# Editing a nanobody against a Fusobacteriaceae AAA family ATPase

Target, an AAA family ATPase from Fusobacteriaceae (possibly a single domain): MKIIFIAGIHGVGKTTFCKKYELKNVYTASELIKNYKIIDGKLTKNIFENQDILIEAISQIKEEKIYLDGHLCLLDFSGKIKELPLELYKKLNILEIILLISTPFKIQERLNKRDKTIYNVELLKKFQEKEIERAKYIAQELNIKLTILEN

Starting nanobody: QVQLQESGGGLVMTGGSLRLSCAVSGRTSYVIAFAWFRQAPGKEREFVSGMMLLQGTDYSADSVKDRFTISRDKTKNTVYLQMNSLKPEDTAVYYCAARPWGGAGSRKRGGRDIYWGQGTQVTVSS

Co-folded model of the target and the binder:
């Protein structure tokens, strides 16, 4: 199986991007984890402990090539931005990364509409900077293509 | 600043269910997470269940993870704790909490202060 990973922080417009370009076989990492837990009955505590569930859920997909909508960094309850382990992306056999970026103000507006809270733009800026940094690092370590698109 | 008002506590029998509500009002700017904590007499306040708004994920302490579920109604701006299969050891004052990141009175500091509600008593009888 070959995976094109679509990265970018929450609110950058990944779902709209996938629909606009009519991408086929698009899967969202959080939905795969959620749906797999319902079927298998496994319990998880947080996203850092969900990586094995994601790998297993993807292994059940029969398509030869998919788009995986996901994240490279996540925010924890203490307000720290955490990097997901490189080993996760290595095990996923990623062909390339497409990283979506947007202005922090556009991201804030989309998230306010979604979540009914106004996130701090400094947080969103820092979060996106970390996501960009992580995308470059993973692409270099795995020797895969990285494309950065403004959305 | 965020104001939190819990309700729905009370007396319930072992094995029963209860749903706590947390009405969220005031300036809800910069909130990144909601959580429920509890404090039993003579014990320290402990985490029960929480949700990260940005990621849309939730998690619960091991002692309650199969029995308690956090949720949020964005339209009503209310956070819930659904408590099932209640046990006497669940007896405590339950607190709603909101975690901000920056904002009015806080800047670039990573969400240092937690906003707390006043608490609602849950008593589980034998």
């Amino acid at each position: 199986m070959k995976i094109i990973f679509i990265a970018g922080i929450h609110g950058v417009g990944k779902t709209t991007f996938c629909k606009k370009y009519e991408l086929k076989n698009v899967y969202t990492a959080s939905e795969l984890i959620k749906n797999y837990k319902i079927i298998d009955g496994k319990l998880t505590k947080n996203i850092f402990e969900n990586q094995d569930i994601l790998i297993e859920a993807i292994s059940q997909i029969k398509e030869e090539k998919i788009y995986l909508d996901g994240h490279l960094c996540l925010l924890d309850f203490s307000g720290k931005i955490k990097e997901l382990p490189l080993e996760l992306y290595k095990k996923l056999n990623i062909l390339e990364i497409i990283l979506l970026i947007s202005t922090p103000f556009k991201i804030q507006e989309r998230l306010n509409k979604r979540d009914k809270t106004i996130y701090n733009v400094e947080l969103l800026k820092k979060f996106q900077e970390k996501e960009i940094e992580r995308a470059k690092y993973i692409a270099q370590e795995l020797n895969i293509k990285l494309t950065i698109l403004e959305n | 600043q965020v104001q939190l008002q819990e309700s729905g506590g009370g007396l319930v029998m072992t094995g029963g269910s209860l749903r706590l509500s947390c009405a969220v009002s005031g300036r809800t700017s910069y909130v990144i997470a909601f959580a429920w904590f509890r404090q039993a007499p003579g014990k320290e306040r402990e985490f029960v269940s929480g949700m990260m708004l940005l990621q849309g994920t939730d998690y619960s302490a091991d002692s309650v993870k199969d029995r308690f579920t956090i949720s949020r109604d964005k339209t009503k701006n209310t956070v819930y704790l659904q408590m099932n299969s209640l046990k006497p050891e669940d007896t405590a004052v339950y607190y709603c909490a909101a975690r901000p990141w920056g904002g009015a009175g806080s800047r670039k500091r990573g969400g240092r202060d937690i906003y707390w509600g006043q608490g609602t008593q849950v008593t589980v009888s034998s």

The site centred on two target stretches, Leu74 to Gly79 and Leu111 to Phe127. The binder's first recognition loop, CDR1, lay along target Thr117 to Asn120, while CDR2 reached His10, Leu75 and Arg114, and CDR3 met Phe77, Gly79 and Leu123. Numbering is sequential along each chain, not by antibody convention.

All structures and binding changes were computed predictions, with nothing measured at the bench. Each mutant was built on and compared with the template, the best design so far.

## Ser29His and Trp101Leu

This mutant scored far below the template. Binder Trp101 in CDR3 had hydrogen-bonded to the target's Gly79 backbone and rested against Asn120, Glu122 and Leu123, while binder Ser29 only grazed the surface. The mutant could not be placed reliably, so its contacts were unknown.

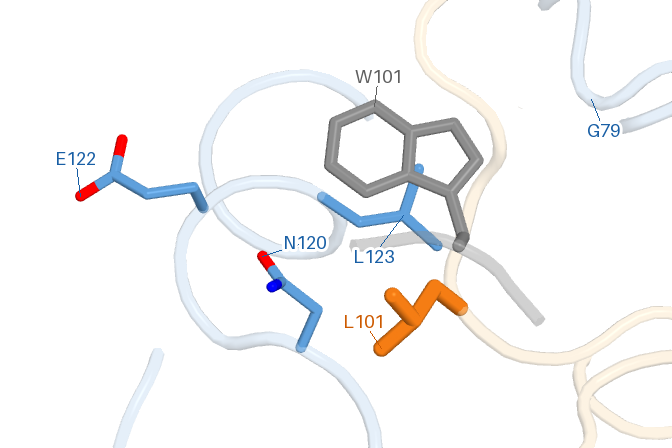
Trp101Leu beside target Gly79, Asn120, Glu122 and Leu123, with the old side chain gray, the new one orange and target residues blue. Only one of the repeated predictions is pictured each time, with dashes for its possible hydrogen bonds; the text counts only contacts that most of the models share.

## Trp101Phe and Gly111Arg

Predicted affinity decreased sharply with these CDR3 edits. Phenylalanine still met target Asn120 and Leu123 but, lacking tryptophan's ring NH, made no bond to Gly79. Binder Arg111 found no lasting partner, and the nanobody shifted.

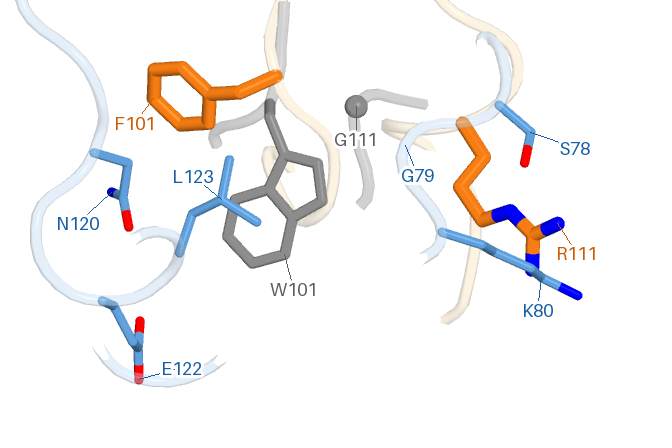
Trp101Phe and Gly111Arg with target Ser78, Gly79, Asn120 and Leu123.

## Gly111Gln and Ile114Ala

The modelled interaction was essentially unchanged, and the template stayed. The original CDR3 residues had only brushed target Ser78 and Phe77, and neither replacement made steady contact, so there was probably little to lose.

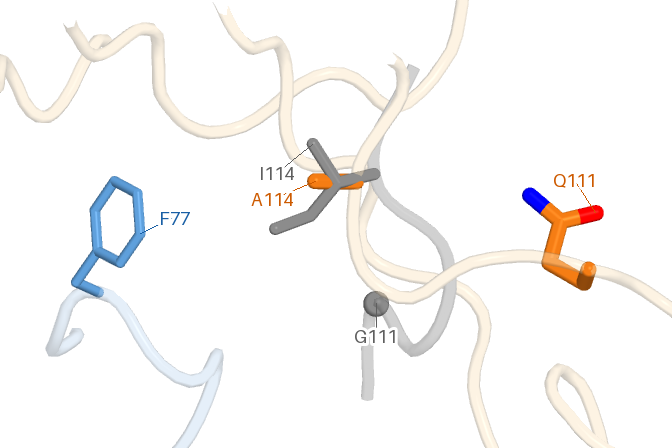
Ile114Ala and Gly111Gln with target Phe77.

## Tyr30Arg and Asp58Asn

These edits were expected to hurt considerably. Binder Tyr30 in CDR1 had paired backbone to backbone with target Ile118 and lain against Tyr119 and Asn120, whereas arginine scarcely reached Asn120. The CDR2 edit removed only a faint contact with target Lys45.

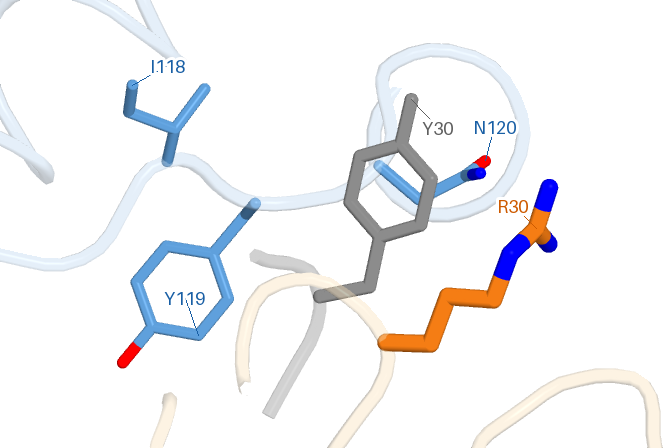
Tyr30Arg with target Ile118, Tyr119 and Asn120.

## Leu53Phe and Arg99Tyr

The modelled interaction got weaker. Phe53 in CDR2 added contact with target Tyr119, while Tyr99 in CDR3 stayed against target Phe77 but lost arginine's hydrogen bond to its backbone. The nanobody also moved, breaking its Tyr30 pairing with target Ile118.

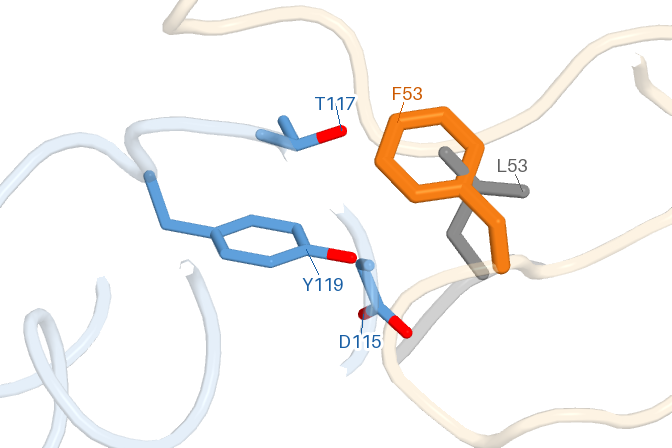
Leu53Phe with target Asp115, Thr117 and Tyr119.

## Ile32Ala and Tyr59Asn

A large decrease in predicted affinity followed. Ile32 in CDR1 had sat against target Leu75 and Tyr119, a hydrophobic surface that alanine was probably too short to reach. Asn59 in CDR2 lost most of tyrosine's contact with target Lys45, and the binder changed position.

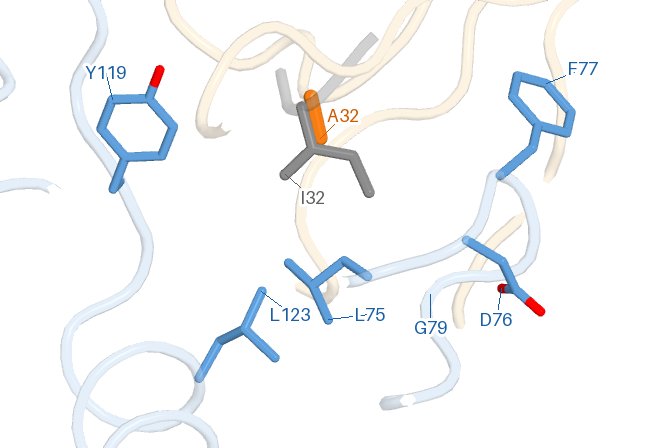
Ile32Ala with target Leu75, Phe77 and Tyr119.

## Ile32Val and Trp101Met

The pair scored well below the template. The binder's shorter Val32 kept target Tyr119 but lost Leu75. Its Met101 touched target Tyr119, Asn120 and Leu123, yet had no side-chain donor to replace the hydrogen bond to Gly79.

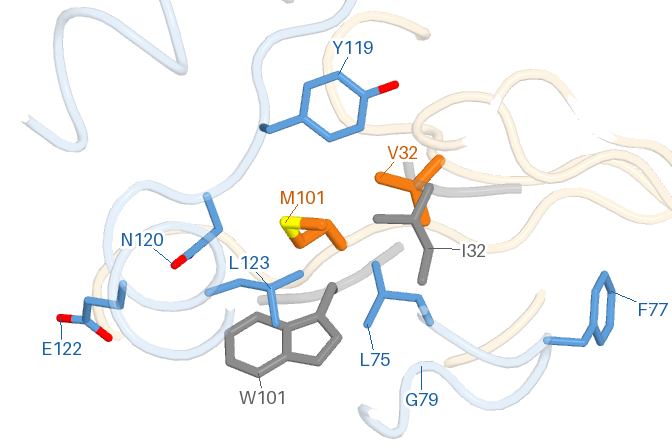
Trp101Met and Ile32Val with target Leu75, Gly79, Tyr119 and Leu123.

## Ile32Ala and Gly110Asn

Here the modelled interaction became much weaker. Alanine again lost target Leu75 and Tyr119 as the binder shifted, while position 110 in CDR3 had no stable contact before or after. This repetition implicated Ile32Ala, although it was never tested alone.

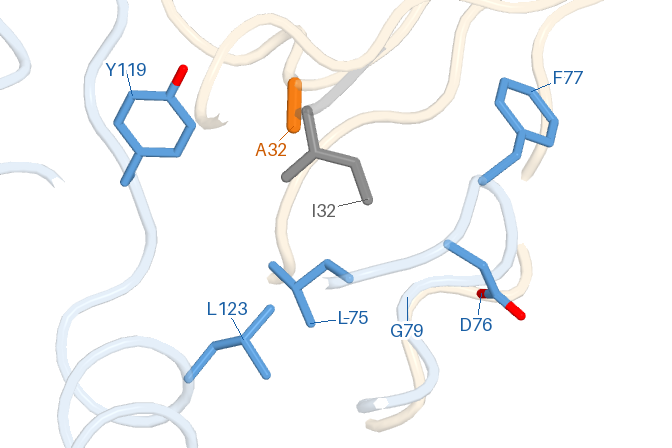
Ile32Ala with target Leu75, Tyr119 and Leu123.

## Gly56Glu and Ile114Leu

Predicted affinity increased, and this mutant became the template. Glu56 in CDR2 formed a salt bridge with target Arg114 where glycine had offered no contact, despite the nearby negative charge of target Asp115. Binder Leu114 settled against target Phe77, which isoleucine had only skimmed. Either the charge pairing or leucine's different branching could have contributed.

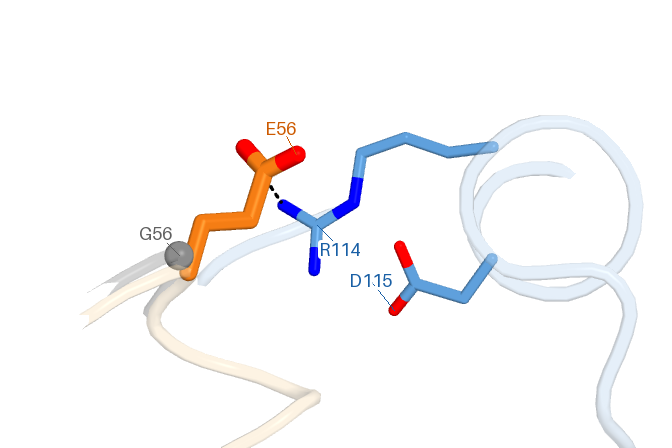
Gly56Glu with target Arg114 and Asp115.

## Thr28Gly and Tyr30Leu

These CDR1 edits scored far below the new template. Leucine still touched target Tyr119 and Asn120, but the backbone pairing with Ile118 disappeared, and glycine lost a light contact with Thr117. Tyrosine's ring may have helped position the loop, and glycine may have loosened it.

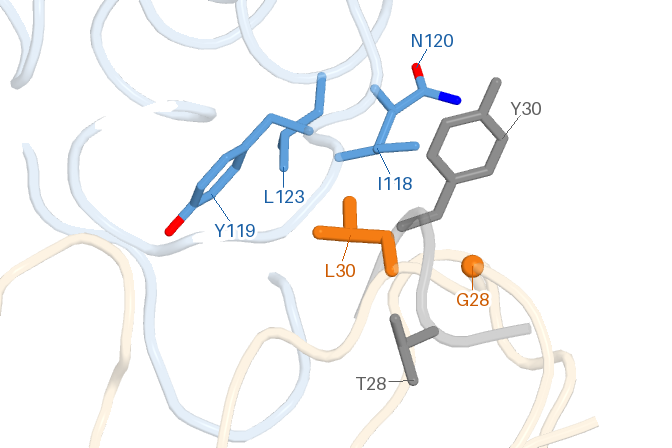
Tyr30Leu and Thr28Gly with target Ile118, Tyr119 and Asn120.

## Arg99His and Trp101Leu

This combination was expected to hurt badly. Binder His99 preserved the hydrogen bond to target Phe77, but the smaller Leu101 lost the bond to target Gly79 and contact with Asn120, Glu122 and Lys126. Removing tryptophan seemed the likelier cause.

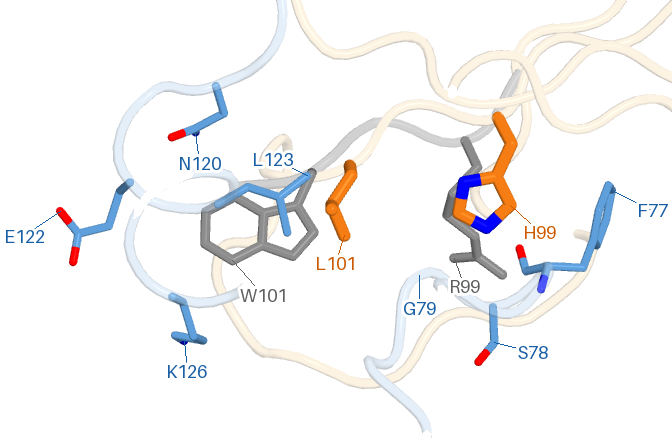
Trp101Leu and Arg99His with target Phe77, Gly79, Leu123 and Lys126.

## Leu54Met and Asp58Thr

The modelled interaction got stronger, and both CDR2 edits were carried forward. Methionine kept leucine's place among target His10, Leu111, Tyr119 and Phe127, along with its backbone hydrogen bonds. Threonine gave up a salt bridge to target Lys45, while binder Ile32 regained a lapsed contact with target Tyr119. Flexible methionine may have fitted this largely hydrophobic pocket better, but the contacts did not clearly explain the gain.

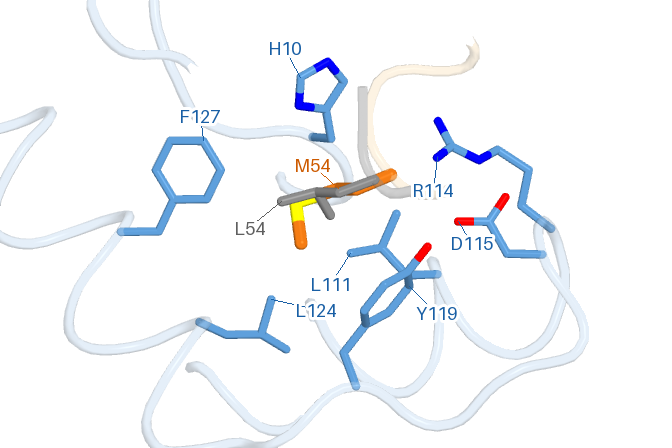
Leu54Met with target His10, Leu111, Tyr119 and Phe127.

## Tyr30Ile and Leu114Met

Predicted affinity fell steeply. Binder Ile30 lost tyrosine's hold on target Ile118, Tyr119 and Asn120, whereas binder Met114 remained against target Phe77. That contrast pointed to the CDR1 edit.

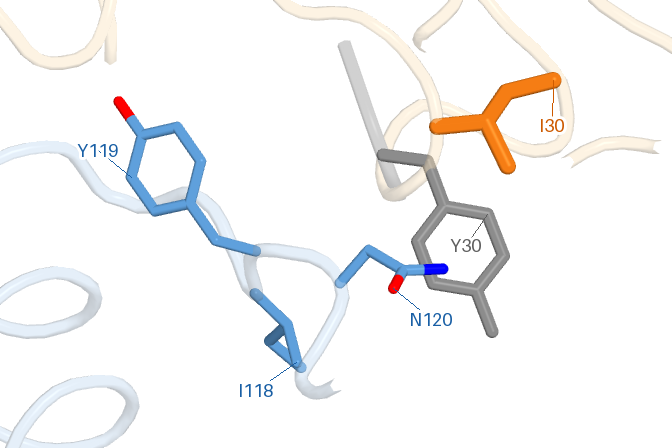
Tyr30Ile with target Ile118, Tyr119 and Asn120.

## Arg99Met and Gly110Asp

This CDR3 mutant scored below the template. Methionine lay against target Phe77 and Ser78 without arginine's hydrogen bond, and aspartate found no steady partner. Binder Ala35 and Leu114 also came away from target Phe77.

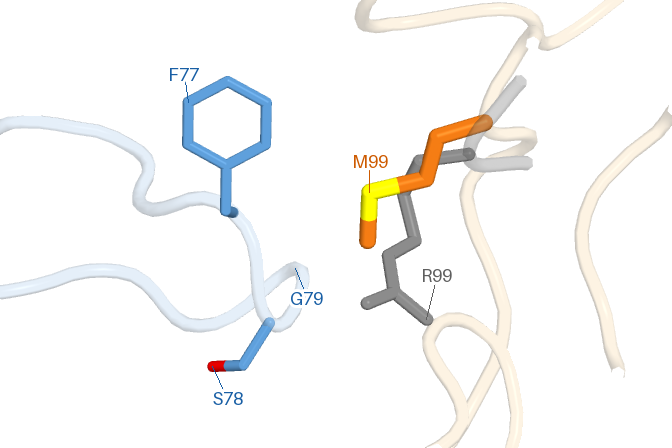
Arg99Met with target Phe77, Ser78 and Gly79.

## Ser29Asp and Leu53Glu

With these edits the modelled interaction weakened. Binder Asp29 remained peripheral, while Glu53 touched target Tyr119 but lost its backbone hydrogen bond to target Arg114. Extra negative charge near target Asp115 may have been unfavourable.

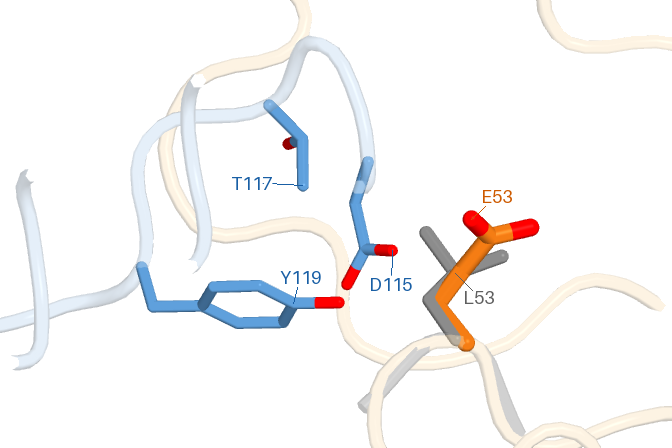
Leu53Glu with target Asp115, Thr117 and Tyr119.

## Tyr30Leu and Ile32Met

These CDR1 edits greatly decreased predicted affinity. Leucine made no lasting contact, and methionine left target Leu75 and Tyr119 for Phe77, Ser78 and Gly79. Binder Trp101 lost its hold on that glycine, perhaps crowded out by methionine.

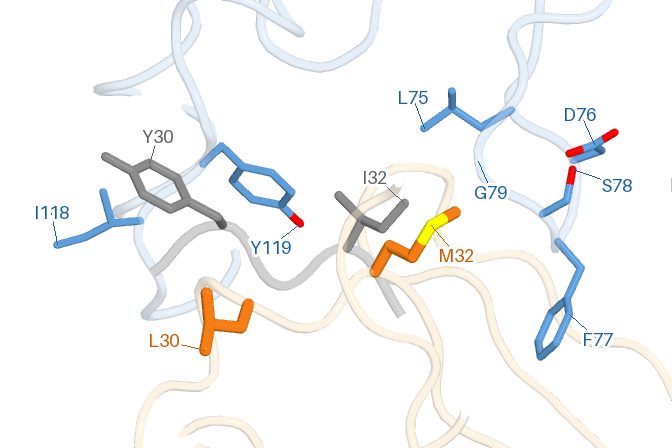
Ile32Met and Tyr30Leu with target Leu75, Phe77, Gly79 and Tyr119.

## Tyr30Arg and Glu56Gly

Together, these were expected to hurt. Binder Arg30 kept the backbone pairing with target Ile118 but not the packing against Tyr119 and Asn120. Restoring binder Gly56 removed the salt bridge to target Arg114, so both edits plausibly contributed.

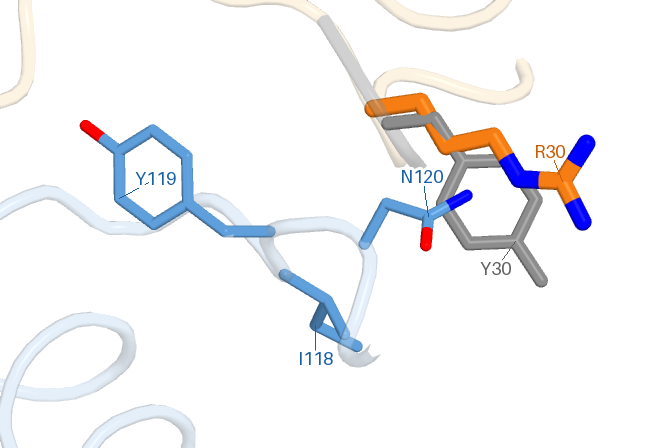
Tyr30Arg with target Ile118, Tyr119 and Asn120.

## The design with Gly56Glu, Ile114Leu, Leu54Met and Asp58Thr

The best design carried these four edits and scored far above the starting nanobody, with a confidently predicted interface.

Final sequence: QVQLQESGGGLVMTGGSLRLSCAVSGRTSYVIAFAWFRQAPGKEREFVSGMMLMQETTYSADSVKDRFTISRDKTKNTVYLQMNSLKPEDTAVYYCAARPWGGAGSRKRGGRDLYWGQGTQVTVSS

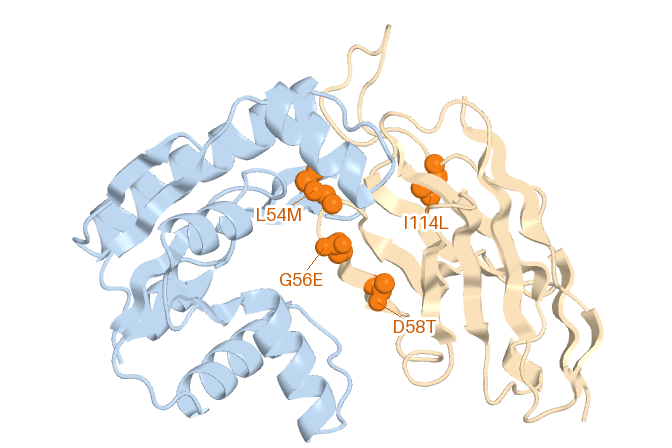
The final complex, with the target pale blue, the binder pale orange and side chains that differ from the start as orange spheres.

## What this target wants from a binder

The predictions favoured keeping binder Tyr30, Ile32 and Trp101: an aromatic ring against target Tyr119 and Asn120, a branched hydrophobic side chain reaching Leu75, and a large ring able to hydrogen-bond to Gly79. Every mutant altering one of them scored lower, though always alongside a second edit. Arginine at binder position 99, bonded to the target's Phe77 backbone, also appeared worth keeping.

The preferred binder had methionine at 54 in the hydrophobic pocket, glutamate at 56 facing target Arg114, threonine at 58, and leucine at 114 against target Phe77. These arrived in pairs, so their individual contributions remained unknown.

The predictions argued against shrinking the binder's Ile32 or Trp101, removing its Tyr30 ring or, less certainly, putting a bulky or acidic residue at its position 53. Added packing generally failed to compensate when hydrogen bonds to the target's Phe77, Gly79 or Ile118 backbone were lost.